Designing a minibinder against a bacterial N-acetyltransferase

Target sequence: MKFEQAGNGYIAKNDKGDKVAEITYSPAGEKFVIADHTYVSKELEGQGIAGKILDHLVAEMDKQGKKIMPLCPYVVRKFEKEPEKYDFINYNKHK

Starting binder: SMREYERELKKFIKKYKRIRSKLSEEQRKIAEEFINLMKELRKEDYIELLKKAIKISDNSRLILYLKAAIEAIKDEN

The two are predicted to dock like this:
């Protein structure tokens, strides 16, 4: 599944071109972004798509030297449940 | 542009005036701190923070967002 940049965020589309996943962020200067919204279509729930698009955001922010402040419920929960995977990018662990 | 900054700040202040009676004292302090920072800093970099704050319809989620934004602004400045 490919993730495309769409403004301040990334989207995934199915084979028909429909948006099936999205993660958005708010720029907050040079040090970090605020992860403010996550969407996955109902048909794709339970397939790990939200985790995959989050990992895409993580990789892209890491390339930019930026941390992620979790705000949307999905990202908050993921960062809490998997600190070994996300602490390196979690703004709340580096301030 | 600074004209866009002023416009978005006025929109957020107008929104705050509409919702403040539904907010707790602690939530009002957070929102007012955000407004004061935006009045003082006037950095175009923060226009997108203002636009997002205007868009969030759930008051509890808005206040969490404003807390995060305040922290980001203070860390940068």

All structures and effects on binding described here were predicted computationally, not measured in a laboratory.

Round 1. The replacements L64→E and D75→E, in the binder's fourth helix, were predicted to boost binding, and this design became the incumbent. Position 64 only grazed target L71 before and after. D75 had hydrogen-bonded to target Y91 and, through its backbone, to target K31. The longer E75 kept the Y91 bond, formed a salt bridge with K31 and lay against target F32. Its extra reach may have helped, although neither replacement was tested alone.

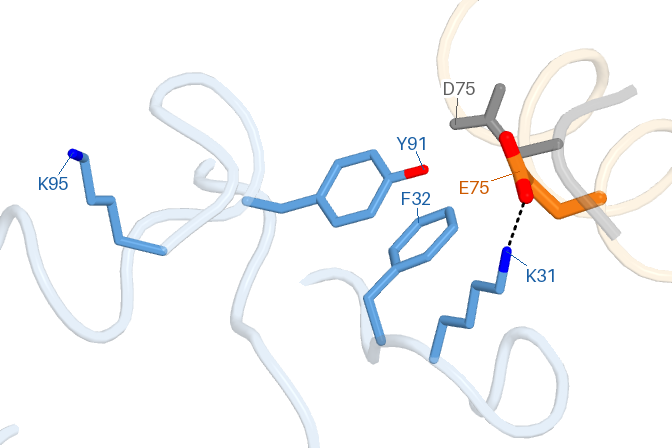
D75→E beside target K31, F32, Y91 and K95, with the old side chain gray, the new one orange and target residues blue. Here and below, any dashes link polar atoms that lie close in one sampled model; the text follows the consensus of the predictions, so the two can differ.

Round 2. With L49→S in helix 3, predicted affinity fell sharply. The leucine had only brushed target S26, P27 and I34, yet the serine variant could not be placed reliably on the target. A small polar group may lack the hydrophobic bulk to support this edge of the interface.

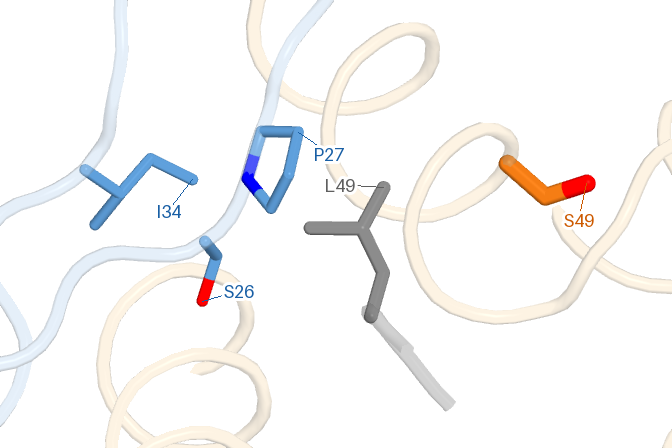
L49→S, overlaid on the earlier pose, near target S26, P27 and I34.

Round 3. Combining L49→Q and K52→A in helix 3 was predicted to diminish binding greatly. No dependable binding mode emerged. Position 49 had again turned polar, while alanine could not reproduce the packing and salt bridge between K52 and target D36. Either change could have been responsible.

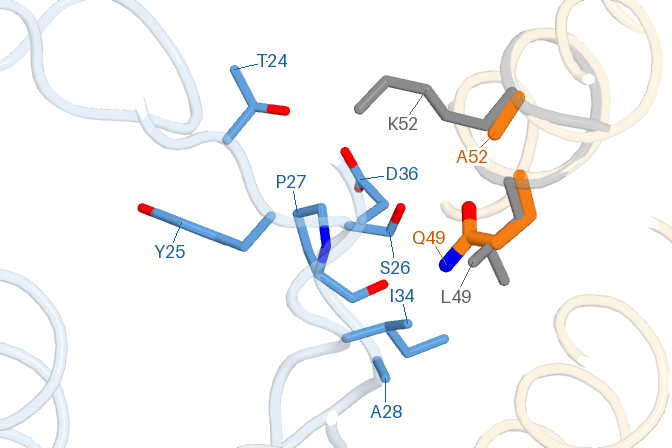
L49→Q and K52→A on the earlier pose, with target residues including S26, P27, I34 and D36.

Round 4. L49→G with E75→Q gave a large predicted loss, leaving the complex uncertain. Glycine removed the leucine side chain and tends to destabilize helices, while glutamine lacked the charge that had paired E75 with target K31. Every variant so far without L49 had fared badly, suggesting it mattered more than its light contacts implied.

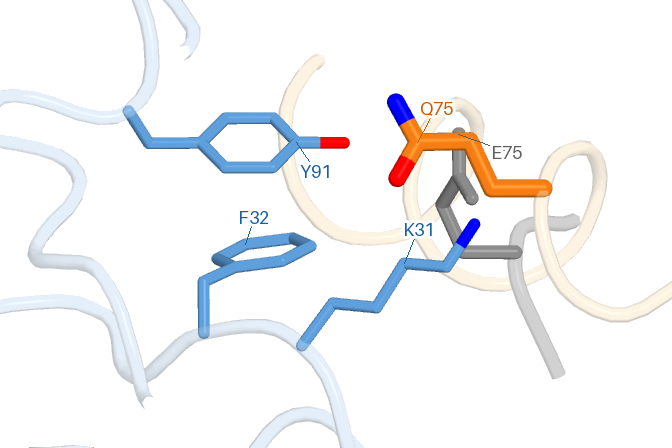
E75→Q, superimposed on the earlier pose, beside target K31, F32 and Y91.

Round 5. A68→V in helix 4 was predicted to bind far better and was carried forward. Alanine had rested on target I34, whereas valine reached both I34 and M69, probably filling spare room over this hydrophobic patch. Elsewhere, binder Y46 gained contact with target A28 and binder A72 with target M69, while binder D45 came close to the similarly charged target E30.

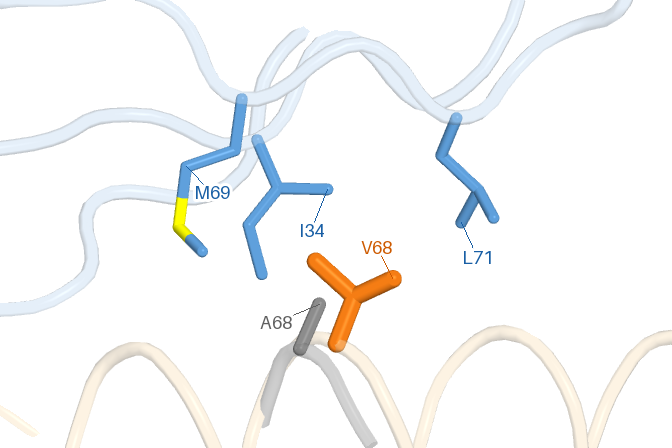
A68→V with target I34, M69 and L71.

Round 6. For K52→R in helix 3 and E71→I in helix 4, the predicted effect was strongly negative. The variant had no convincing placement. E71 had touched target M69, hydrogen-bonded to target Y91 and formed a salt bridge with target K95, and isoleucine could supply neither polar interaction. Arginine kept its positive charge, but its broader tip may have suited target D36 less well.

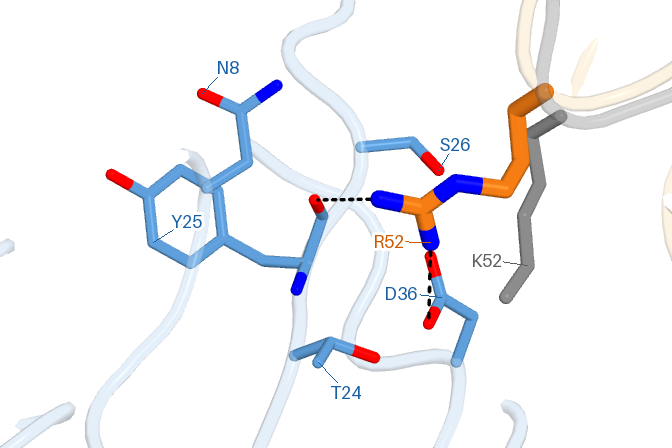
K52→R among target N8, T24, Y25, S26 and D36.

Round 7. Predicted affinity rose with Y65→F in helix 4, giving a new incumbent. Phenylalanine preserved the ring's packing against target S26, I34 and L71, while giving up the hydrogen bond to S26 and the contact with target D36. The hydroxyl's bond apparently did not repay the cost of withdrawing a polar group from water.

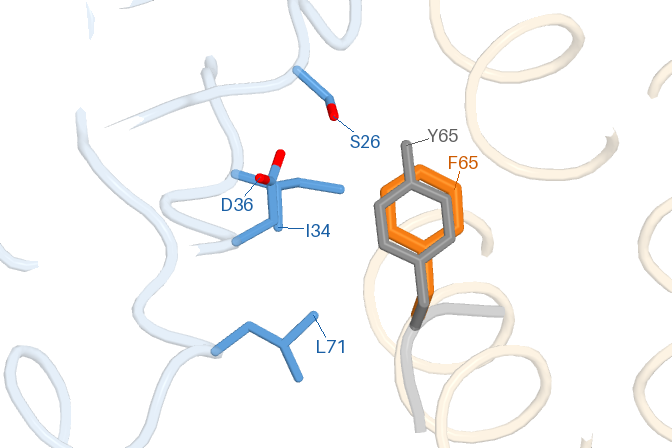
Y65→F with target S26, I34, D36 and L71.

Round 8. The loop replacement D45→E, together with the reversion V68→A, was predicted to bind much worse. The binder's position became unclear. Alanine removed bulk that had covered target I34 and M69, and glutamate lengthened an acidic side chain already near target E30, so there were two plausible causes.

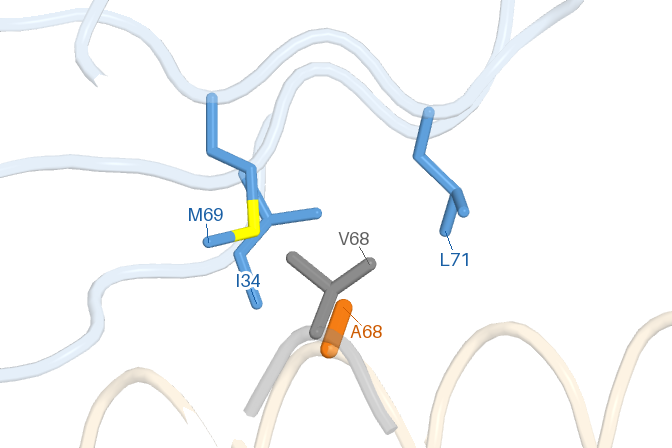
V68→A beside target I34, M69 and L71.

Round 9. D45→E alone also produced a large predicted loss. The glutamate stayed near target E30 and now lay against target G29, which binder Y46 ceased to touch. The longer side chain may have displaced the tyrosine. This replacement could therefore have accounted for much of the previous result.

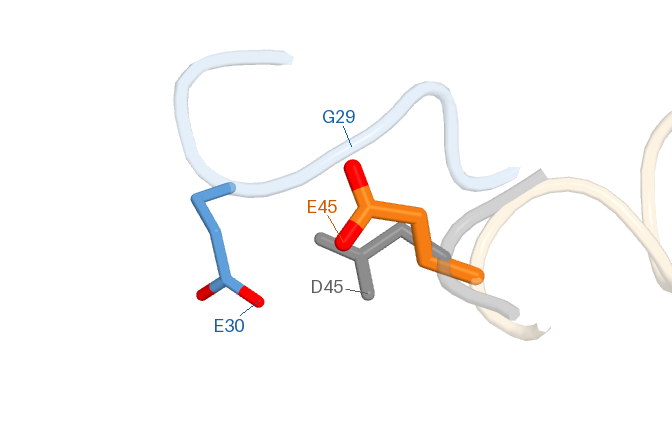
D45→E next to target G29 and E30.

Round 10. A72→L and E76→D in helix 4 brought a predicted gain, and both were kept. Alanine had touched only target M69, but leucine spanned target A28, F32, I34, M69 and Y91, a largely nonpolar surface suited to it. The shorter D76 gave up hydrogen bonds to the backbone of target E30 and K31, escaped the charge of E30 and settled against F32. Binder V68 also reached target L71, while binder E71 lost target M69. Fuller packing seemed a likely contributor, though the two effects were not separated.

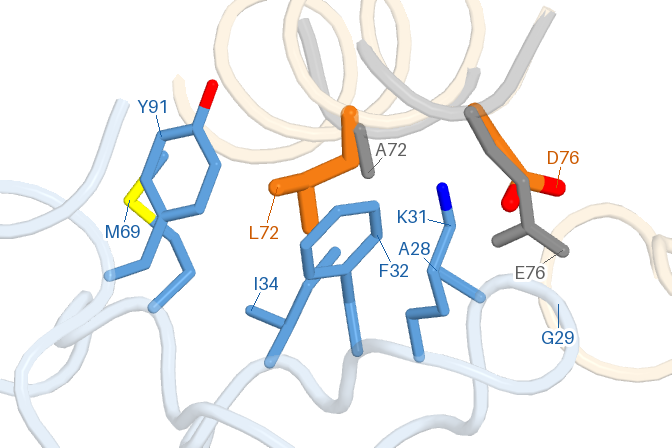
A72→L and E76→D with target residues including A28, F32, I34, M69 and Y91.

Round 11. D45→H was predicted to diminish binding markedly. Histidine removed the like-charge pairing with target E30 but found no stable partner. Binder L49 lost target A28, binder V68 lost target L71, and binder E71 lost its hydrogen bond to target Y91. Since glutamate had also fared poorly, the compact aspartate may have helped shape the loop and seat the binder.

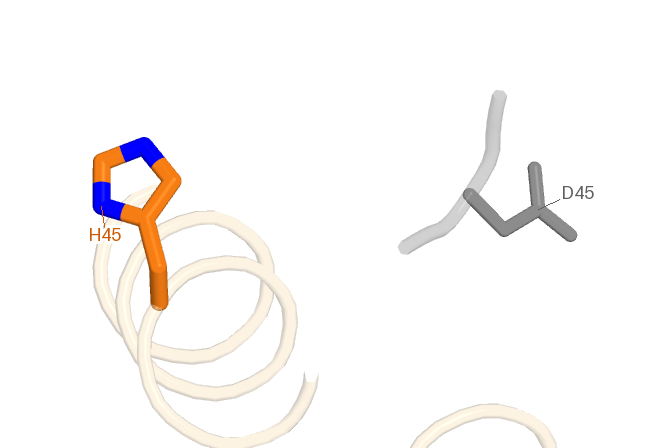
D45→H, with the old binder overlaid on the new pose and no target residue near enough to draw.

Round 12. E64→Q with V68→A left predicted affinity essentially unchanged, and the incumbent stayed. Position 64 still skimmed target L71. A68 kept target M69 but lost target I34 and L71, while binder E71 regained M69. With binder L72 now covering I34 and M69, the valine may have become less important.

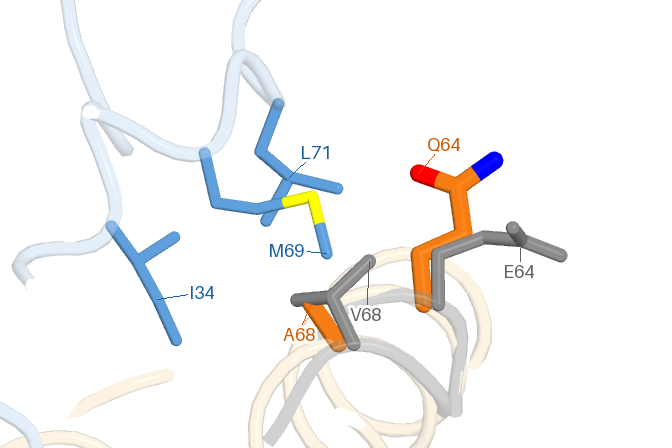
V68→A and E64→Q near target I34, M69 and L71.

Round 13. The predicted effect of E64→L and D76→E was about neutral, so neither was retained. Position 64 remained peripheral. E76 recovered its hydrogen bonds to the backbone of target E30 and K31, but also approached the charge of E30 again, and binder E75 lost its packing against target Y91. These changes may have cancelled out.

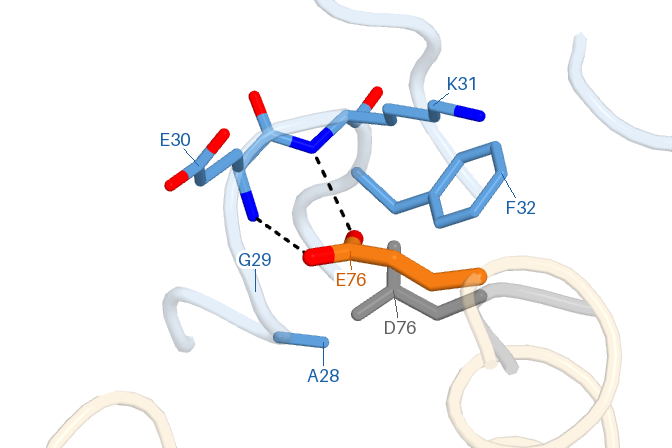
D76→E alongside target A28, G29, E30, K31 and F32.

Round 14. Predicted affinity fell steeply with Y46→L and D76→I. No trustworthy complex was obtained. In the binder's loop, Y46 had covered target A28 and G29, small residues that may suit a flat ring better than a branched leucine. Isoleucine at 76 also put a nonpolar group near the target's charged loop, so the cause remained ambiguous.

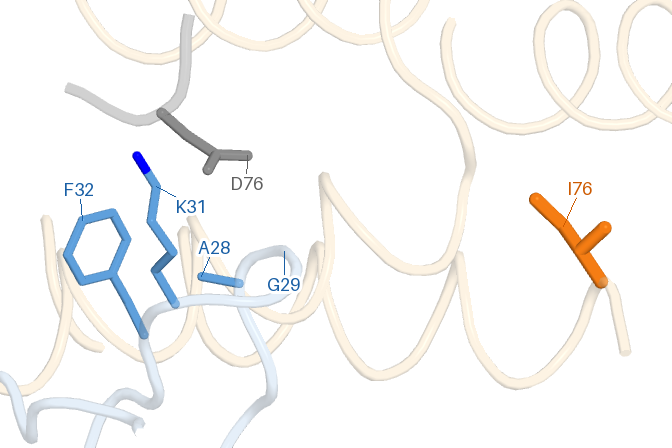
D76→I on the earlier pose, near target A28, G29, K31 and F32.

Round 15. E48→V in helix 3 with L72→V was predicted to bind far worse. V48 touched target N8, S26 and P27 but lost the glutamate's hydrogen bond to N8. V72 met the same target residues as leucine, perhaps less snugly. Despite some new packing elsewhere, binder F65 lost target I34 and binder E71 lost its hydrogen bond to target Y91, suggesting a shift in seating.

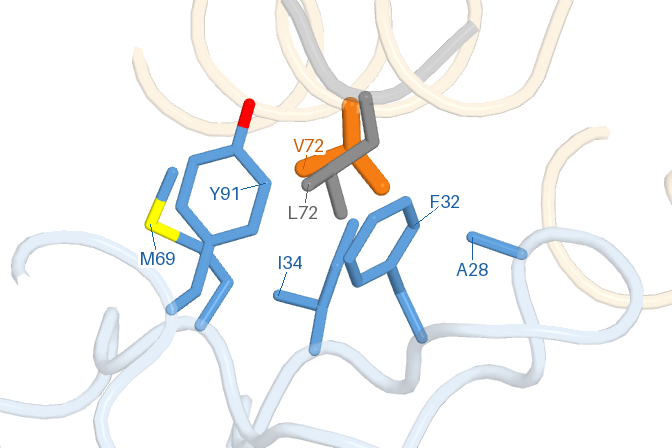
L72→V among target A28, F32, I34, M69 and Y91.

Round 16. K52→Y caused a large predicted loss, and the binding mode was no longer well defined. Tyrosine could not replace the lysine's salt bridge to target D36. This single replacement suggested that the site needed a positive charge, a slender side chain or both.

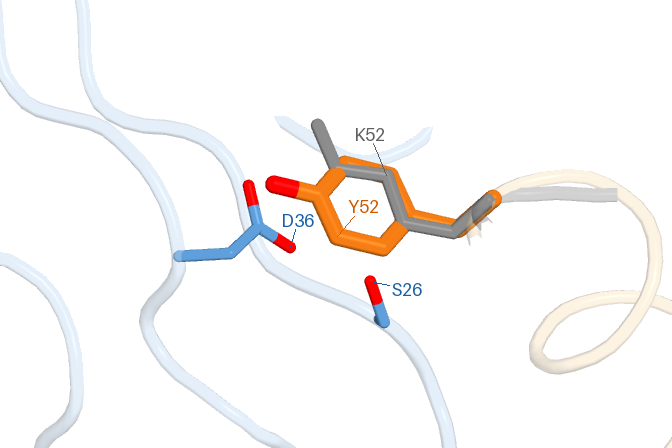
K52→Y, overlaid on the earlier pose, beside target S26 and D36.

Round 17. R61→N and A69→V in helix 4 had a strongly negative predicted effect. Position 61 lost its faint contact with target D36, while position 69 still only grazed target I34. Binder E48 no longer packed against target P27, nor binder E75 against target Y91. The replaced residues' own contacts did little to explain so large a drop.

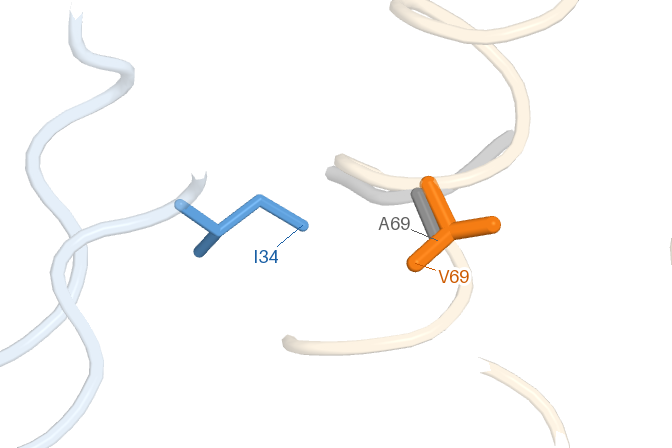
A69→V next to target I34.

Round 18. A69→L with D76→E was predicted to diminish binding severely, and the binder could not be positioned with confidence. D76→E had been tolerated in round 13, albeit with another replacement, which cast suspicion on the leucine. A69 had scarcely reached target I34, so extra bulk there might have disturbed the binder's own packing.

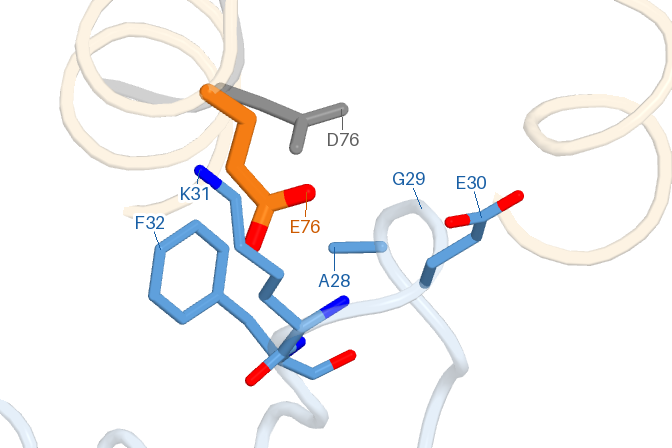
D76→E on the earlier pose, with target A28, G29, E30, K31 and F32.

Round 19. With A69→L and E71→L, predicted affinity again fell heavily. The arrangement of the complex was unresolved. Leucine at binder position 71 could make neither the hydrogen bond to target Y91 nor the salt bridge to target K95, and crowding at binder position 69 may have added to the cost.

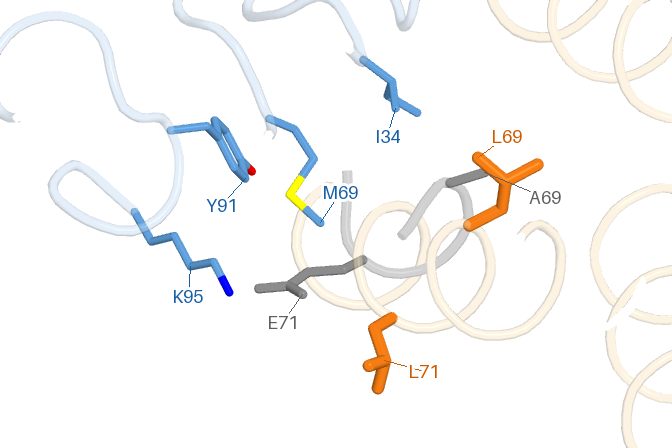
E71→L and A69→L near target I34, M69, Y91 and K95.

The best design was the incumbent from round 10, carrying L64→E, Y65→F, A68→V, A72→L, D75→E and E76→D. It had a confidently modelled interface and was predicted to bind far better than the starting binder.

Final binder: SMREYERELKKFIKKYKRIRSKLSEEQRKIAEEFINLMKELRKEDYIELLKKAIKISDNSRLIEFLKVAIELIKEDN

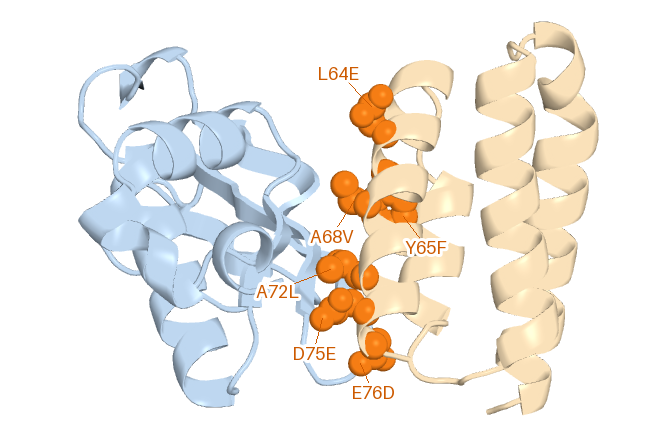
The final complex, with the target pale blue, the binder pale orange and side chains that differ from the start as orange spheres.

The predictions favored a hydrophobic face on helix 4, laid across target F32, I34, M69 and L71. That meant phenylalanine at binder position 65, leucine at 72 and valine at 68, although the valine seemed dispensable once L72 was present. Around this core they favored polar partners: binder K52 for target D36, binder E71 for target Y91 and K95, and binder E48 for target N8. Binder Y46 and L49 supplied aromatic and aliphatic cover for target A28, while the acidic binder residues E75 and D76 flanked target F32. Binder position 64 appeared permissive.

The clearest things to avoid in the binder were a larger residue at 45, a small polar one at 49 and a neutral aromatic at 52. Added bulk at 69 and nonpolar residues at 71 also accompanied large predicted losses, though only in paired replacements.